The binder covered a mixed surface on a HEPN domain-containing protein from Reyranella sp.: a largely nonpolar helical stretch beside a loop in which acidic and bulky hydrophobic side chains lay together.

Target sequence: MASEPATAWLAVVDDDLRQVVNNLHGPLPSLAGAAYHCQQAAEKLVKAVLVETRIAFPKTHDIGALIGLLPASHPLKTKLADLAKLTPYGVAYRYPAEDIWELPSTATIETWKVVIEEIRQSL

Starting sequence of the 79-residue minibinder: DEELRYVLELLDKDRSNLMERIVKAYRILKSYPGFSPETKEEIRSIKRQIIRAYKRSPNDPEIAELIKKLKEIVRKALA

The two are predicted to dock like this:
Amino acid sequence: MASEPATAWLAVVDDDLRQVVNNLHGPLPSLAGAAYHCQQAAEKLVKAVLVETRIAFPKTHDIGALIGLLPASHPLKTKLADLAKLTPYGVAYRYPAEDIWELPSTATIETWKVVIEEIRQSL
Amino acid sequence: DEELRYVLELLDKDRSNLMERIVKAYRILKSYPGFSPETKEEIRSIKRQIIRAYKRSPNDPEIAELIKKLKEIVRKALA
Repeated sequence: MASEPATAWLAVVDDDLRQVVNNLHGPLPSLAGAAYHCQQAAEKLVKAVLVETRIAFPKTHDIGALIGLLPASHPLKTKLADLAKLTPYGVAYRYPAEDIWELPSTATIETWKVVIEEIRQSL
Repeated sequence: DEELRYVLELLDKDRSNLMERIVKAYRILKSYPGFSPETKEEIRSIKRQIIRAYKRSPNDPEIAELIKKLKEIVRKALA
């Protein structure tokens, strides 16, 4: 059962997951927006787990660095590890460079969303 | 010279926030007046390859090799 501070982070995860759906299946679809909100959801999911584990963390968008703060024995560390590769989708959105990041397919984004949802439901 | 030395600090693959640091390094190198158009395109290509490799895996060993190539370009400019 999530603690009260972790619950606040998880509510924001739920908001980002809704935005993934809106950006994939809404009236104005955007793969870039969907990938971004997957990155945001993943980052905040790891932060919620860190709060639940009573581990302080710095201001960072590096999902791998956040996961690295979890002890090796933490039961979610392995499940979270693959989400570290989402970090670039937040960087591209904050630093819109001429070199546009290759966008993932809808199917790939759906796969990420499912992984995030499965972990979210376990909390 | 100070800009390029700062770029070498940004390209330390063993520190966190590598993707943000790669983007920051590229923005400096993109504007550096001492590079030929060919060198600027090489730098752009390396940066794109680093990001692609990271998307496959943040621990992809190709990332370290690509950062090494980028550092070599910067070090030649400092020589």

The target's helical stretch included A84, K85, T87, P88, Y89 and V91, and the loop included Y95, E98, D99, I100, W101 and E102. The binder faced them with its second and third helices, while its loop residue N17 hydrogen-bonded to target T60 and D62. All structures and effects on binding described here were computed, not measured. Each variant was made from, and compared with, the parent sequence, meaning the best design up to that point.

## Variant 1

Y26->D/I51->V/R56->K changed three binder residues. Y26 had no lasting target contact, I51 rested against target W101, and R56 grazed target K85. Together the substitutions were predicted to be harmless, and the parent sequence stayed. V51 touched target I100 as well as W101, D26 lay near the like-charged target E98, and K56 made no stable contact. Small gains and losses may have cancelled.

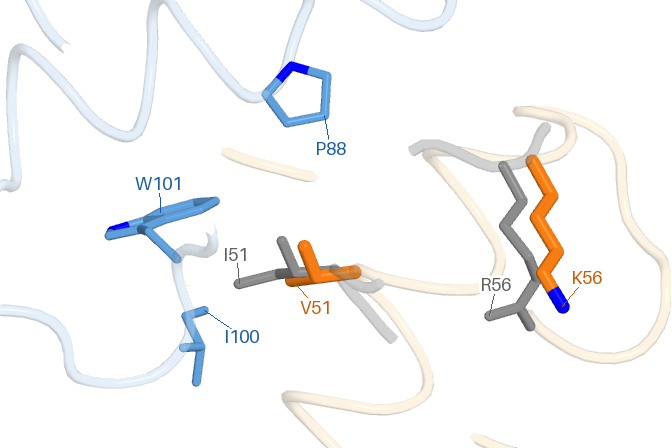
I51->V and R56->K with target P88, I100 and W101; close-ups show old side chains in gray, new ones in orange and target residues in blue. Each close-up shows one of several predicted models, with close polar atoms joined by dashes; the description keeps to bonds found in a majority of the models.

## Variant 2

P58->V replaced a binder loop proline that lay against target A84 and K85. The modelled interface deteriorated, and the variant could not be placed reliably. Proline may have helped to shape the loop in this background.

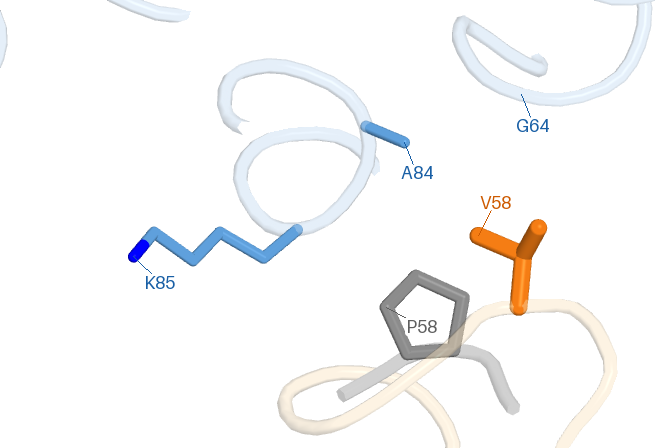
P58->V with target G64, A84 and K85.

## Variant 3

In E20->D/I51->L/R56->E, the binder's original residues touched target Y95, W101 and, marginally, K85, respectively. The combination was computed to be unfavorable and gave no dependable binding geometry. Shorter reach at position 20 or altered branching at 51 could have spoiled the fit, but no single cause was isolated.

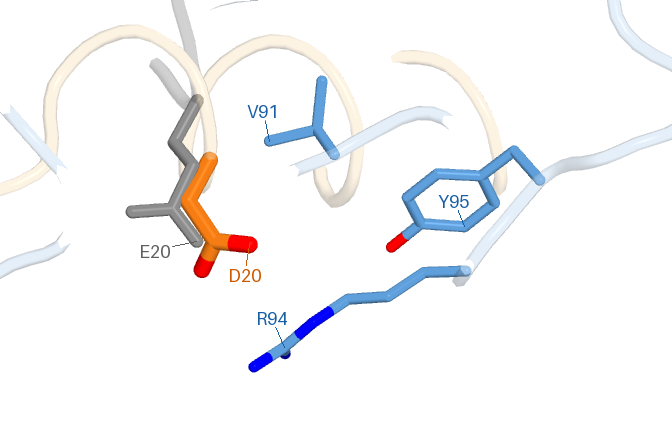
E20->D with target V91, R94 and Y95.

## Variant 4

K47->R/Y54->E/K55->N altered the binder's third helix. K47 brushed target D99, Y54 covered target T87 and P88, and K55 lay along target P88 and Y89 while hydrogen-bonding to the backbone of E102. The result was a predicted loss, with the binder's placement uncertain. Smaller polar side chains at 54 and 55 plausibly covered target P88 poorly, although the three effects could not be separated.

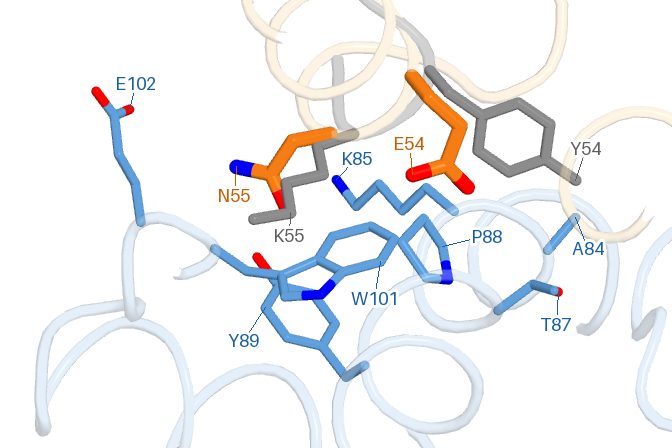
K55->N and Y54->E, laid onto the earlier design's pose, with target residues including T87, P88, Y89 and E102.

## Variant 5

Y26->F removed the hydroxyl from a second-helix tyrosine that had no persistent target contact. By the model, this variant was less likely to bind, and it found no well-defined position. The contacts did not explain this, especially as aspartate had been tolerated here within variant 1.

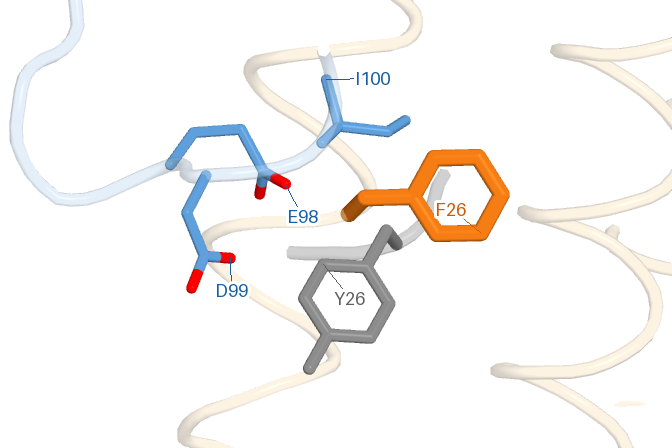
Y26->F with target E98, D99 and I100.

## Variant 6

R44->K exchanged a third-helix arginine that formed a salt bridge with target D99. The modelled interface scarcely changed in quality, so the parent sequence was retained. K44 held no steady contact, but binder E20 gained a hydrogen bond to target Y95 and binder R27 met target E98. These gains, or the preserved positive charge, may have offset the missing bridge.

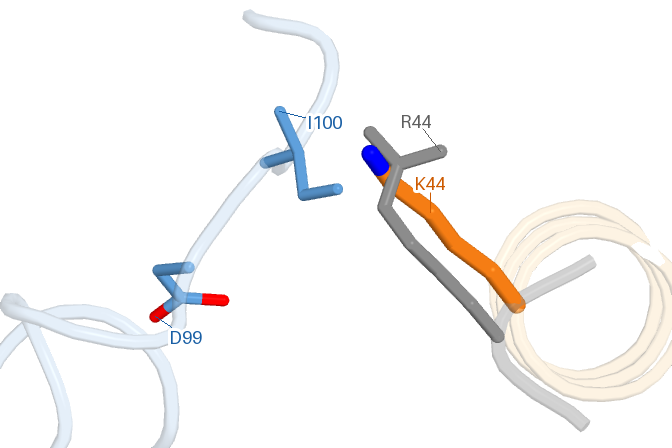
R44->K with target D99 and I100.

## Variant 7

K55->I replaced the binder lysine that spanned target P88 and Y89 and hydrogen-bonded to the backbone of E102. The modelled interface improved greatly, and this variant became the parent sequence. I55 gave up the hydrogen bond but kept both ring contacts, while binder R27 gained contact with target E98 and binder Y54 with target K85. Isoleucine probably suited the site because it covered proline and tyrosine rings without the cost of stripping water from a charge.

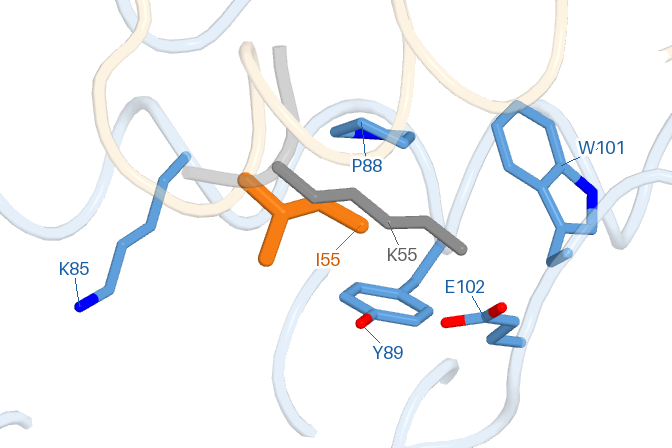
K55->I with target K85, P88, Y89, W101 and E102.

## Variant 8

Y54->F took the hydroxyl off the binder ring that now sat against target K85 and P88. The substitution was computed to be neutral and was not kept. F54 touched target A84 and T87 in addition to both earlier partners, which suggested that the ring did the work and the hydroxyl was dispensable.

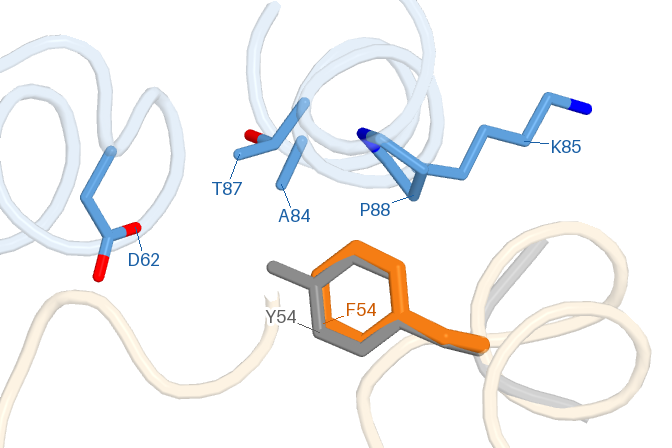
Y54->F with target D62, A84, K85, T87 and P88.

## Variant 9

V23->G/R48->K/Y54->F involved both contacting helices. Binder V23 nestled among target V91, Y95, E98 and I100, R48 paired with target E102, and Y54 touched target K85 and P88. A large predicted loss followed, with no trustworthy arrangement of the complex. Since Y54->F alone had been tolerated and R48->K preserved charge, suspicion fell mainly on glycine, which removes a nonpolar side chain and tends to destabilize helices.

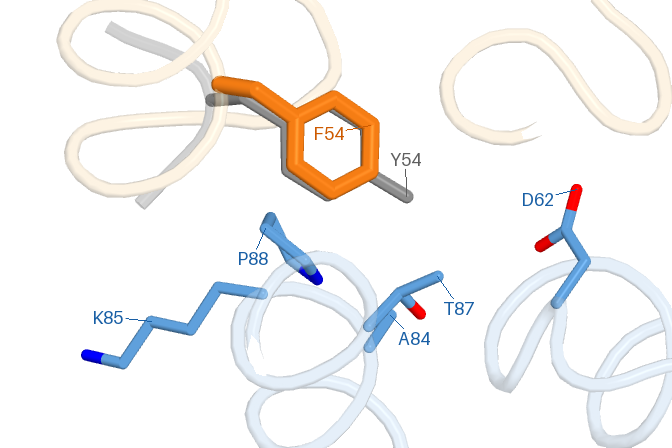
Y54->F, one of this variant's substitutions, with target A84, K85, T87 and P88.

## Variant 10

R52->P substituted a third-helix arginine that was salt-bridged to target E102. It was predicted to be very harmful. P52 made no lasting target contact. Proline also lacks the backbone hydrogen a helix needs, so it may have distorted the segment carrying binder I51, Y54 and I55; the lost charge was not necessarily the main cause.

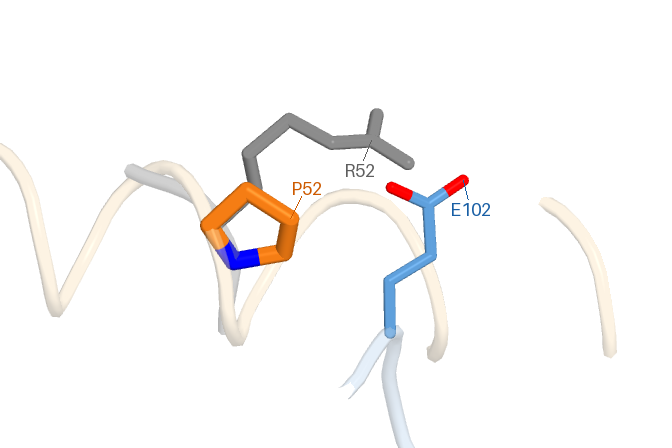
R52->P with target E102.

## Variant 11

R48->M replaced the binder's other arginine paired with target E102. By the model, the variant was about as likely to bind as the parent sequence, which stayed in place. M48 lay against target I100 and E102, so nonpolar contact apparently stood in for the salt bridge.

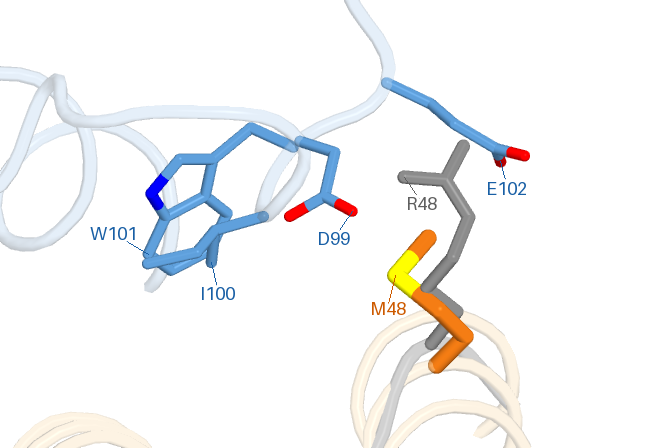
R48->M with target D99, I100, W101 and E102.

## Variant 12

R44->M removed the charge from the binder residue paired with target D99. This was computed to be unfavorable. M44 only skimmed target I100. Binder R48 gained contact with that residue, but binder E20, V23 and R27 lost their packing against target Y95, I100 and E98, respectively. Given that lysine had been tolerated in the earlier background, a positive charge near the acidic loop may have mattered more than a fixed salt bridge.

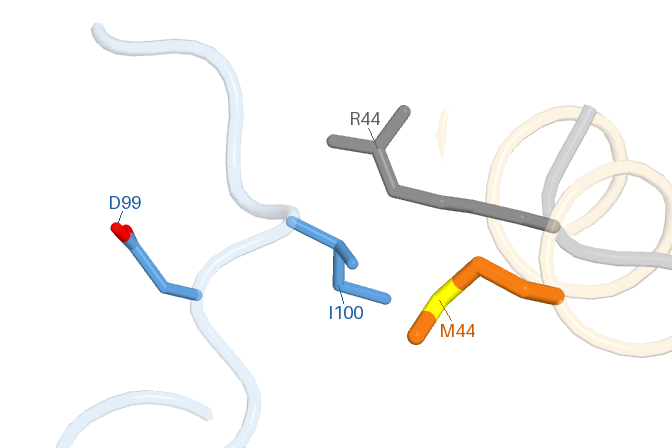
R44->M with target D99 and I100.

## Variant 13

E20->Y/R27->I/I55->E changed three contacting residues. Binder E20 and R27 formed salt bridges with target R94 and E98, respectively, and both touched target Y95, while I55 covered target P88 and Y89. The modelled interface deteriorated sharply, leaving no credible docked structure. Two charge pairs had been removed and a charge introduced at a nonpolar contact, and any of these could have contributed.

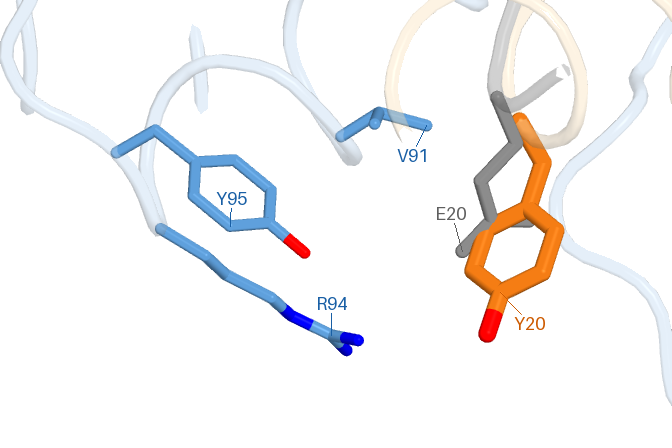
E20->Y with target V91, R94 and Y95.

## Variant 14

I55->E was next made alone, at the binder's contact with target P88 and Y89. The predicted loss was large, and the binder again lacked a reliable placement. This substitution was therefore enough to account for the previous result. A carboxylate probably fitted poorly against the rings and may have been repelled by target E102, consistent with isoleucine faring best here, lysine next and glutamate badly.

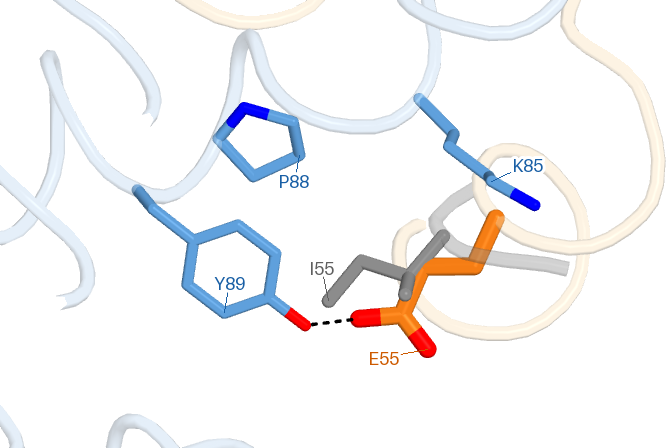
I55->E with target K85, P88 and Y89.

## Variant 15

E20->W/V23->S/Y54->P replaced the binder's partner for target R94 and Y95, its valine among target V91, Y95, E98 and I100, and its ring against target K85 and P88. The model made this variant far less likely to bind and could not position it with confidence. A polar serine in a nonpolar cluster and a proline in a helix were both plausible causes.

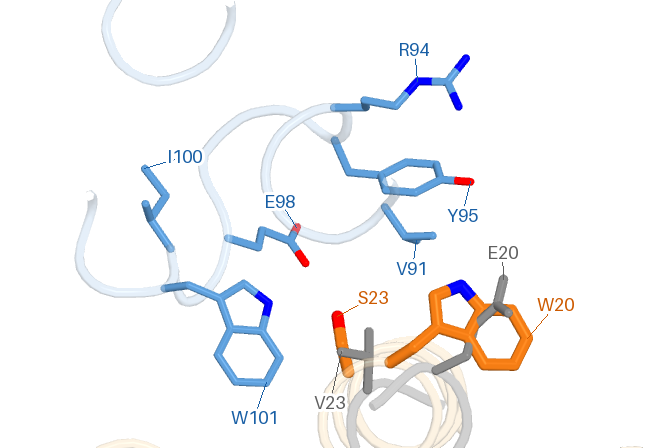
E20->W and V23->S with target residues including V91, R94, Y95 and I100.

## Variant 16

K47->V/Y54->F/P58->V changed binder residues that touched target I100, target K85 and P88, and target A84 and K85, respectively. The predicted gain was large, and the variant became the parent sequence. All three new side chains kept the same partners. Elsewhere, binder Y26 gained a hydrogen bond to target D99 and contact with I100, and binder R44 bonded to the D99 backbone.

Valine at 47 may have let the binder settle more closely around target I100, but it was never tested alone. Y54->F had been neutral by itself and P58->V unfavorable in the starting design, so the gain could be credited only to the combination.

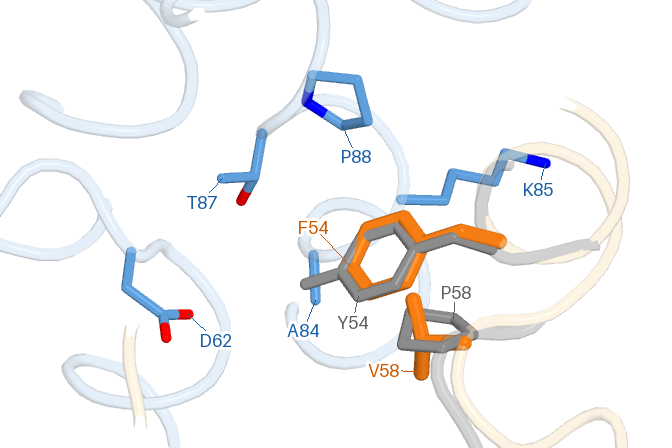
Y54->F and P58->V with target A84, K85, T87 and P88.

## Variant 17

E20->W/V23->M/K24->Y enlarged three residues on the binder's second helix. E20 formed a salt bridge with target R94 and a hydrogen bond with Y95, V23 touched target V91, Y95, I100 and W101, and K24 just reached target Y95. The set was predicted to be harmful. W20 lay against target V91, R94 and Y95 without the polar bonds, M23 lost target I100, and Y24 remained peripheral. Extra bulk apparently did not repay the lost interactions.

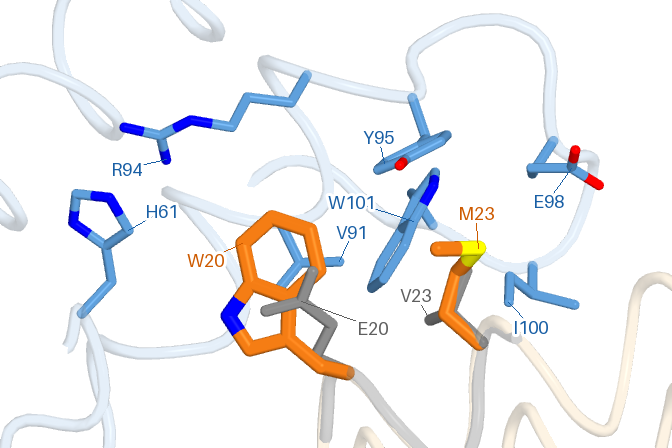
V23->M and E20->W with target residues including V91, R94, Y95, I100 and W101.

## What the predictions favored

The best design was variant 16, which carried K47->V/Y54->F/K55->I/P58->V relative to the start. Its modelled interface was confident and much improved.

Final sequence: DEELRYVLELLDKDRSNLMERIVKAYRILKSYPGFSPETKEEIRSIVRQIIRAFIRSVNDPEIAELIKKLKEIVRKALA

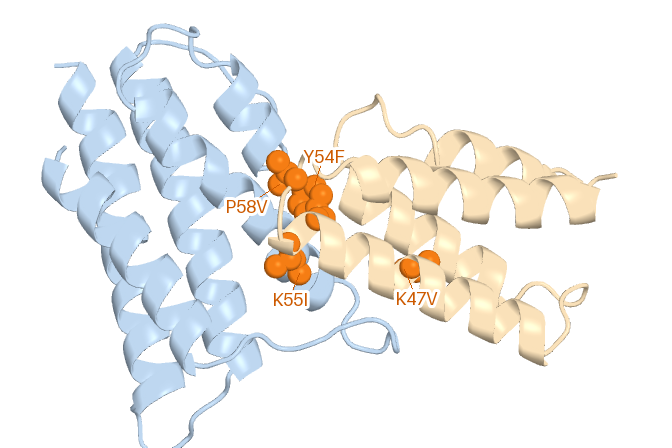
The whole final complex, with the target in pale blue, the binder in pale orange and side chains that differ from the start as orange spheres.

The predictions favored nonpolar cover for two target patches. Around target P88 and Y89, the clearest preference was for isoleucine at binder position 55, flanked by an aromatic ring at 54, with M19 also touching P88 and V58 meeting A84 and K85. Around target V91, I100 and W101, the best design used compact branched side chains at binder positions 23, 47 and 51.

Polar partners surrounded these patches: binder N17 for target T60 and D62, E20 for target R94 and Y95, R27 and K30 for target E98, Y26 and a positive residue at 44 for target D99, and R52 for target E102. Binder position 48 accepted arginine or methionine.

The predictions argued against glutamate at binder position 55, proline within the third helix and an uncharged methionine at 44. Replacing E20 or V23 also accompanied predicted losses every time, though only ever alongside other substitutions.